The target is a PilT protein domain protein from Bacillota.

Target sequence (residues cited without a prefix): MTQGYFLDTSVLFKRYIIETGSEAVNRLFDSEKEPLLFISTVTLPEVISNLRRLVDVDEVLTEEEFMALKATFLGDIGDGLLELVELTPDILLHSLEILSRQYVTPLDAIQLASALSLPEKPVFVCADQKLSRLAGEYGLPVLEPAH

Starting antibody Fv (heavy chain H:, light chain L:, each numbered sequentially): VH: EVQLQESGPSLVKPSQTLSLTCSVTGDSVDKSSYSWIRKFPGNKLEYMGYISKSGKTHYHPSLKSRISITRDTSKNQHYLQLSSVTTEDTATYYCANLDNFYWGEGTLVTVSA VL: DIVLTQSPATLSVTPGDSVSLSCRASQSVLKILHWYQQKSHESPRLLIKYAKERASGIPSRFSGSGSGTDFTLSINSVETEDFGMYFCQQFNVGLLTFGGGTKLEIK

All structures and outcomes here come from computational predictions of the interface, not from measurements.

## Mutant 1

Q: H:His58 in CDR-H2 rests against Val60, and L:Ile32 in CDR-L1 against Leu69. Does H:p.His58Tyr + L:p.Ile32Met improve predicted recognition of the target?

A: Yes, greatly, and this becomes the template. H:Tyr58 keeps Val60 and hydrogen-bonds to the Asp58 backbone, while L:Met32 covers Ala68 as well as Leu69. Longer reach may help both, although L:Phe91 loses touch with Val60 and Leu61.

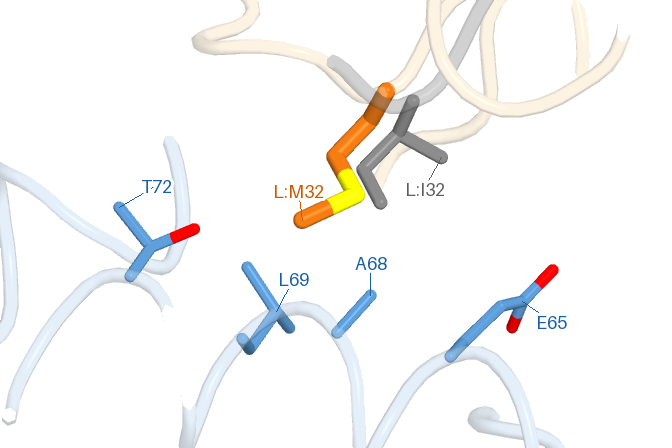
L:p.Ile32Met beside Ala68 and Leu69, with the old side chain gray, the new one orange and target residues blue. Only one of the repeated predictions is pictured each time, with dashes for its possible hydrogen bonds; the description keeps to bonds found in a majority of the models.

## Mutant 2

Q: In CDR-L3, L:Phe91 lies against Glu65 and L:Gly94 grazes Val60. With L:p.Phe91Met + L:p.Gly94Thr, would predicted binding suffer?

A: Yes, it would. L:Met91 keeps Glu65, but L:Thr94 finds no stable partner, and L:Met32 trades Ala68 for Glu65. The loop may need glycine's flexibility.

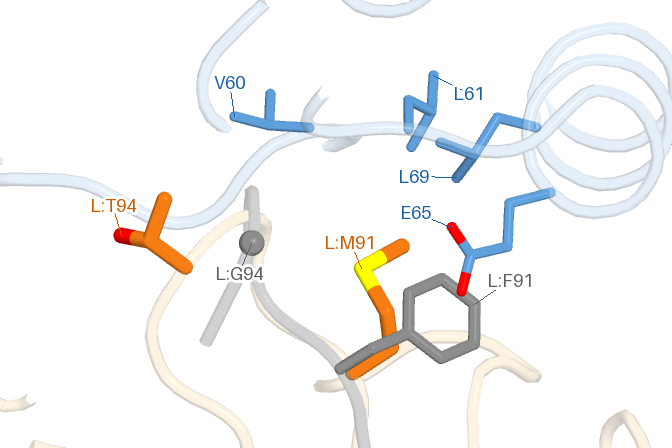
L:p.Phe91Met + L:p.Gly94Thr near Val60 and Glu65.

## Mutant 3

Q: H:Lys56 in CDR-H2 hydrogen-bonds to the Val57 backbone, and L:Val93 in CDR-L3 nestles against Ile17 and Val60. Might H:p.Lys56Arg + L:p.Val93Arg be expected to bind more poorly?

A: Yes, much poorer binding is expected, and no reliable complex emerges. A long, charged arginine plausibly fits badly between two hydrophobic residues.

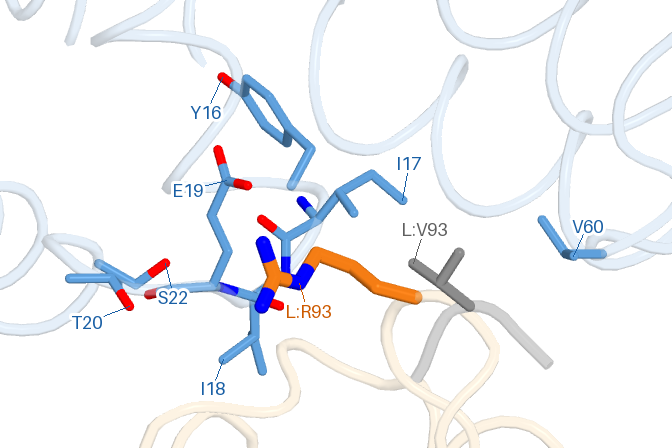
L:p.Val93Arg near Ile17 and Val60, overlaid on the template's pose.

## Mutant 4

Q: H:Tyr50 in CDR-H2 hydrogen-bonds to the Glu59 backbone, while L:Ser28 in CDR-L1 brushes Ile18 and Asn26. True or false: H:p.Tyr50Pro + L:p.Ser28Gly would outperform the template in predicted binding.

A: False, it would underperform. L:Gly28 keeps the same faint contacts, but H:Pro50 has no hydroxyl and loses the bond, the likelier cost.

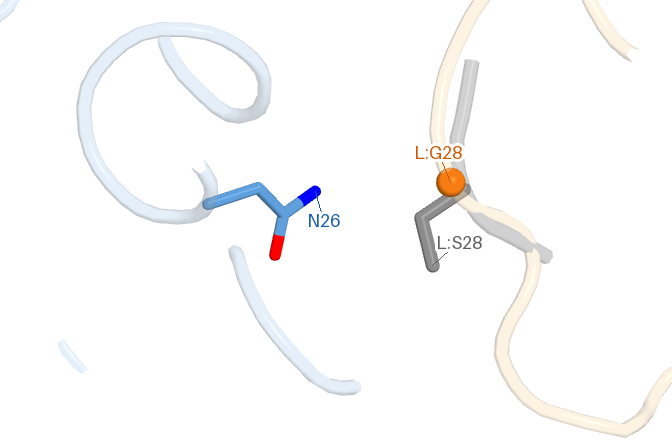
L:p.Ser28Gly near Asn26.

## Mutant 5

Q: H:Phe101 in CDR-H3 only skims Glu64, as L:Ser28 does Ile18 and Asn26. Does H:p.Phe101Arg + L:p.Ser28Leu confer better modelled recognition?

A: No, it worsens sharply. H:Arg101 forms no lasting contact despite the nearby acid, while L:Leu28 settles against Asn26. These contacts do not explain so large a drop.

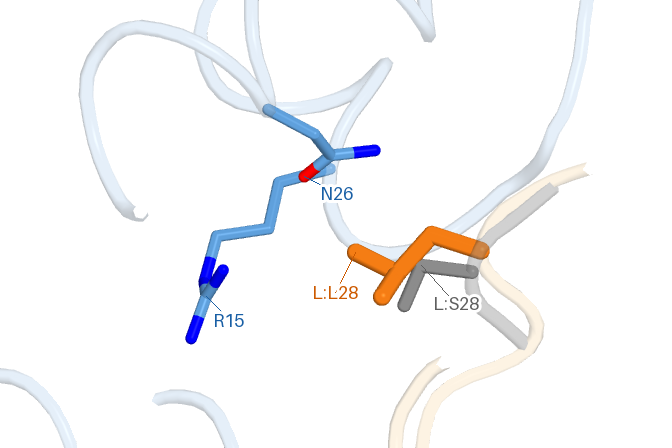
L:p.Ser28Leu near Arg15 and Asn26.

## Mutant 6

Q: H:Tyr50 bonds to the Glu59 backbone, and L:Asn92 in CDR-L3 sits against Ile18, hydrogen-bonding to its backbone. If H:p.Tyr50Trp + L:p.Asn92Arg were made, would computed binding suffer?

A: Yes, severely, and the binder's placement becomes uncertain. Both replacements are bulkier and probably cannot reproduce the original hydrogen-bond geometry.

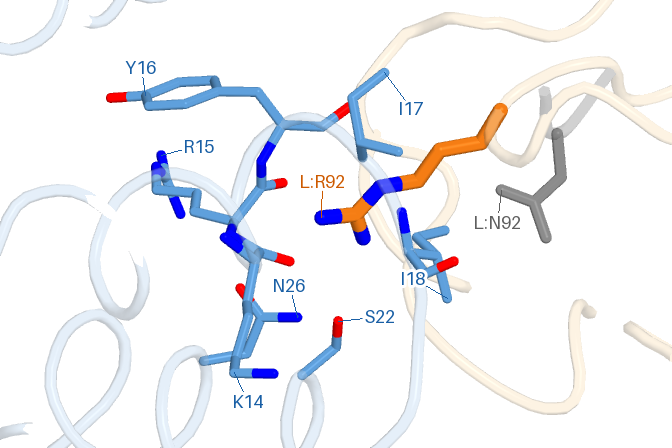
L:p.Asn92Arg near Tyr16 and Ile18, superposed on the template's pose.

## Mutant 7

Q: H:Ser54 in CDR-H2 holds Glu59 through side-chain and backbone hydrogen bonds. L:Leu30 in CDR-L1 meets Arg15, Tyr16 and Thr72. Should we expect H:p.Ser54Thr + L:p.Leu30Phe to bind more poorly?

A: Yes, far more poorly, with no dependable model of the complex. An extra methyl or a rigid ring may crowd sites that are already filled.

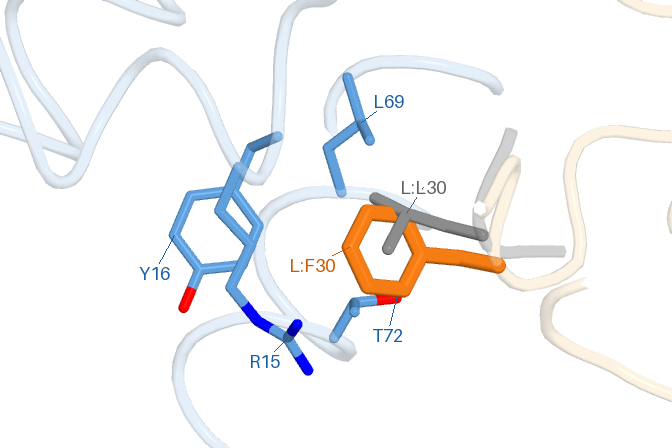
L:p.Leu30Phe among Arg15, Tyr16 and Thr72.

## Mutant 8

Q: H:Tyr50 bonds to the Glu59 backbone, and L:Val93 touches Ile17 and Val60. True or false: H:p.Tyr50Glu + L:p.Val93Leu is predicted to beat the template.

A: False, it falls far behind and gives no trustworthy pose. Glutamate may be repelled by Glu59, and leucine, though hydrophobic, may not match valine's shape.

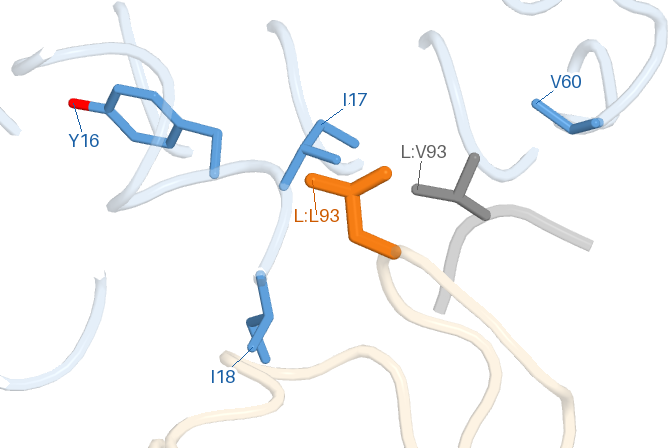
L:p.Val93Leu near Ile17 and Val60, placed on the template's pose.

## Mutant 9

Q: H:Phe101 skims Glu64, and L:Phe91 lies against Glu65. Does H:p.Phe101Tyr + L:p.Phe91Val improve predicted recognition?

A: Yes, and it becomes the template. H:Tyr101 hydrogen-bonds to Glu64, presumably through its added hydroxyl. L:Val91 hardly reaches Glu65, but may let its neighbours settle: L:Met32 gains Glu65, and new hydrogen bonds link L:Tyr50 to Glu64 and L:Asn92 to the Tyr16 backbone.

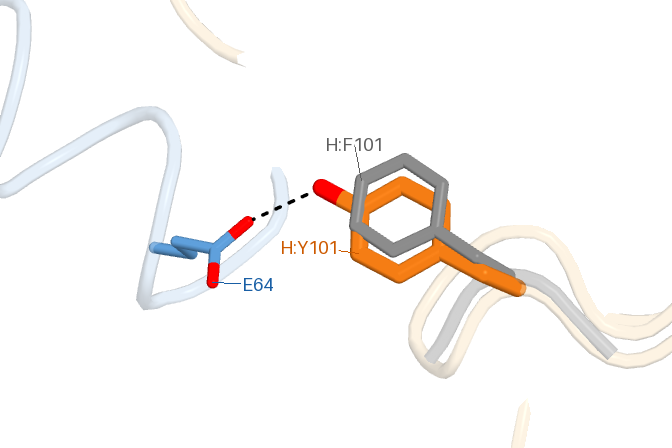
H:p.Phe101Tyr beside Glu64.

## Mutant 10

Q: L:Ser28 brushes Ile18 and Asn26, while L:Asn92 now bonds to the backbones of Tyr16 and Ile18. Would L:p.Ser28Pro + L:p.Asn92Tyr hurt predicted binding?

A: Yes, badly, leaving no credible docking. Like arginine, tyrosine probably cannot stand in for the compact amide, and proline may also distort CDR-L1.

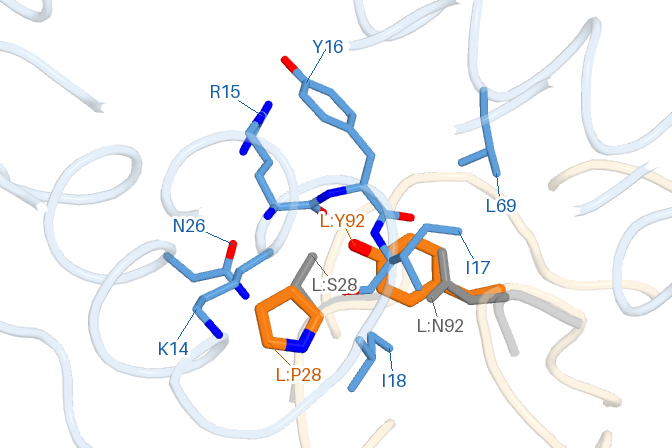
L:p.Ser28Pro + L:p.Asn92Tyr near Tyr16, Ile18 and Asn26, overlaid on the template's pose.

## Mutant 11

Q: L:Gln27 in CDR-L1 touches Ile18 and Glu23. L:Tyr50 in CDR-L2 lies across Glu64, Glu65 and Ala68, bonding to Glu64 and the Glu65 backbone. Might L:p.Gln27Asn + L:p.Tyr50Glu be expected to bind more poorly?

A: Yes, much more poorly, and the pose is unresolved. Swapping a broad ring for an acid beside two glutamates likely costs packing and adds repulsion.

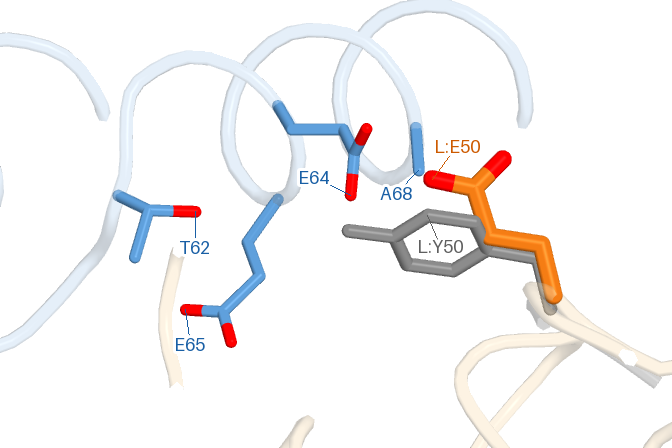
L:p.Tyr50Glu near Glu64, Glu65 and Ala68, superposed on the template's pose.

## Mutant 12

Q: H:Ser52 in CDR-H2 hydrogen-bonds to Glu59, and H:Tyr101 to Glu64. True or false: H:p.Ser52Met + H:p.Tyr101Ser would outdo the template in modelled binding.

A: False, it would do far worse, with no convincing complex. Methionine lacks the hydroxyl for Glu59, and serine is probably too short for Glu64.

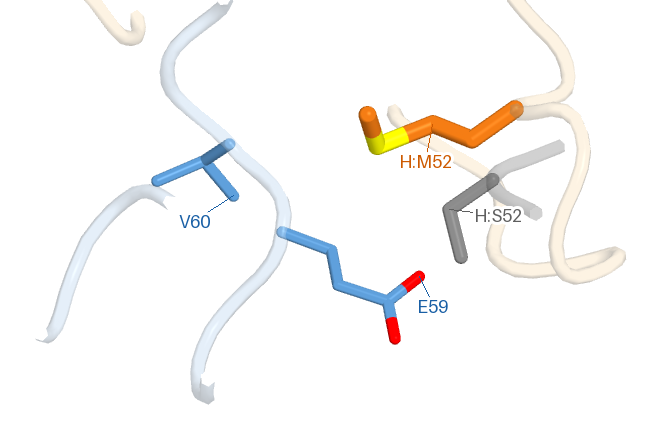
H:p.Ser52Met near Glu59 and Val60.

## Mutant 13

Q: H:Tyr58 engages Val60 and the Asp58 backbone, while L:Leu30 rests on Arg15 and Tyr16. Does H:p.Tyr58Arg + L:p.Leu30Gln give better computed recognition?

A: No, it deteriorates greatly, and the binder shifts. H:Arg58 only grazes Val60, and L:Met32 loses Ala68. L:Gln30 bonds to the Arg15 backbone, which apparently cannot make up for the lost packing.

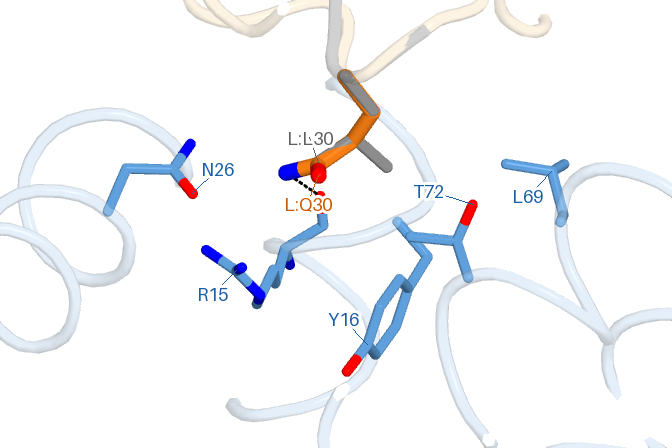
L:p.Leu30Gln near Arg15 and Tyr16.

## Mutant 14

Q: In this template, H:Asp99 in CDR-H3 has only slight contact with Thr62, and L:Val93 with Ile18. If H:p.Asp99Thr + L:p.Val93Gly were made, would predicted binding suffer?

A: Yes, heavily. Both new residues make marginal contacts, H:Tyr58 and L:Tyr50 lose their bonds to Asp58 and Glu64, and L:Val29 leaves Ile18. Valine's shape may help seat the wider interface.

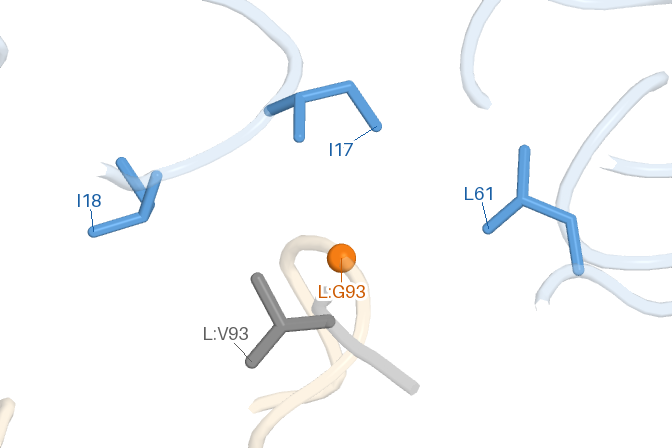
L:p.Val93Gly near Ile17, Ile18 and Leu61.

## Mutant 15

Q: In CDR-L1, L:Val29 leans on Ile18, and L:Leu30 on Arg15 and Tyr16. Is L:p.Val29Asp + L:p.Leu30His expected to bind more poorly?

A: Yes, poorer binding is expected. L:His30 bonds to Asn26 and the Arg15 backbone but loses Tyr16, L:Asp29 puts a charge against Ile18, and L:Met32 loses Ala68. Again, polar bonds seem a poor trade for hydrophobic fit.

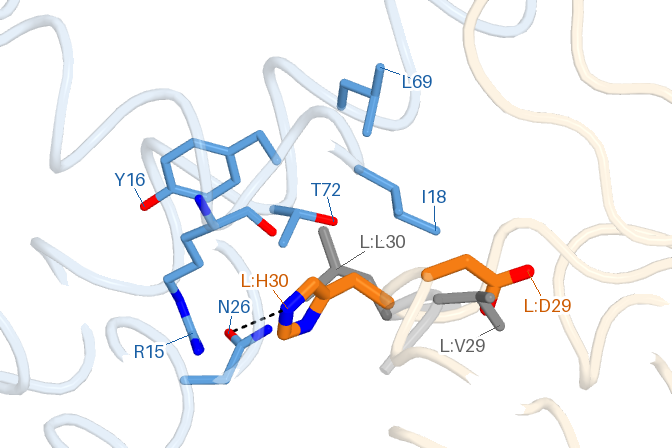
L:p.Val29Asp + L:p.Leu30His near Arg15, Ile18 and Asn26.

## Mutant 16

Q: H:Asp30 in CDR-H1 has no consistent target contact, and L:Val29 leans on Ile18. True or false: H:p.Asp30Thr + L:p.Val29Ile would surpass the template in predicted binding.

A: False, the two would roughly tie, so the template stays. Neither new residue holds a contact, suggesting that touching Ile18 from here matters little.

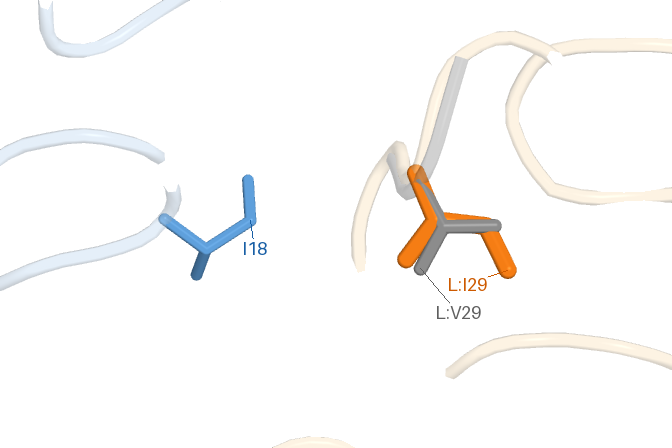
L:p.Val29Ile near Ile18.

## Mutant 17

Q: H:Asp99 grazes Thr62, and L:Leu96 in CDR-L3 has no regular partner on the target. Does H:p.Asp99Glu + L:p.Leu96His improve predicted recognition?

A: Yes, and both replacements are kept. H:Glu99, one carbon longer, rests against Thr62, while L:His96 hydrogen-bonds to Glu65. Each plausibly closes a gap at the interface.

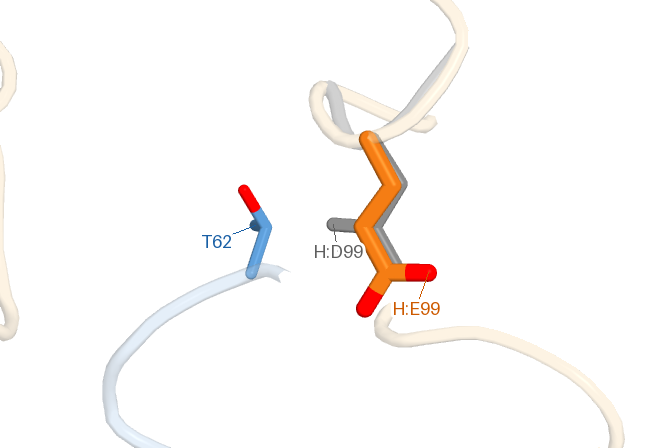
H:p.Asp99Glu beside Thr62.

## What the target wants

Mutant 17 is the best design overall, with a confidently modelled interface and far better predicted binding than the start. It carries H:p.His58Tyr + H:p.Asp99Glu + H:p.Phe101Tyr + L:p.Ile32Met + L:p.Phe91Val + L:p.Leu96His.

Final sequence: VH: EVQLQESGPSLVKPSQTLSLTCSVTGDSVDKSSYSWIRKFPGNKLEYMGYISKSGKTYYHPSLKSRISITRDTSKNQHYLQLSSVTTEDTATYYCANLENYYWGEGTLVTVSA VL: DIVLTQSPATLSVTPGDSVSLSCRASQSVLKMLHWYQQKSHESPRLLIKYAKERASGIPSRFSGSGSGTDFTLSINSVETEDFGMYFCQQVNVGLHTFGGGTKLEIK

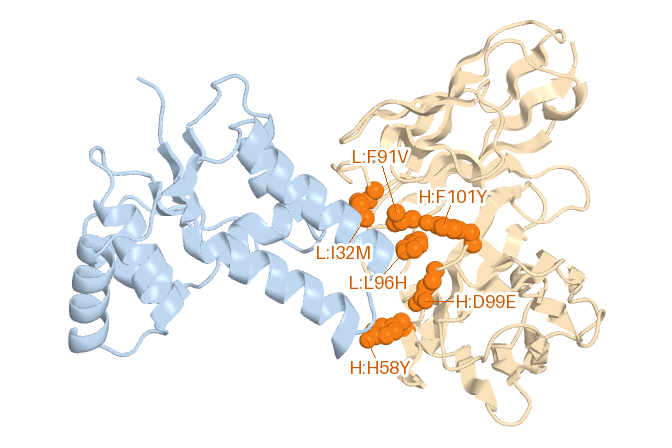
The final complex, with the target pale blue, the binder pale orange and changed side chains as orange spheres.

Every mutant pairs two replacements, so individual roles are inferred. The predictions favor uncharged hydrogen-bond donors around the target's acidic stretch: H:Tyr50, H:Ser52, H:Ser54 and H:Tyr58 at Asp58 and Glu59, H:Tyr101 and L:Tyr50 at Glu64, and L:His96 at Glu65. H:Lys56 holds the Val57 backbone, framework L:Lys49 forms a salt bridge with Glu64, and H:Glu99 reaches Thr62.

Elsewhere they favor well-fitted hydrophobic side chains: L:Met32 over Ala68 and Leu69, L:Leu30 against Arg15 and Tyr16, and L:Val93 against Ile17 and Val60. CDR-L3 does best with compact residues, including L:Val91, L:Asn92 for the Tyr16 and Ile18 backbones, and L:Gly94 for the Val60 backbone.

They argue against replacing either chain's Tyr50, particularly with an acid, enlarging L:Asn92 or the CDR-H2 serines, resizing L:Val93 or making L:Leu30 polar. Positive charge is no shortcut either: every mutant that introduces arginine is predicted to bind far worse.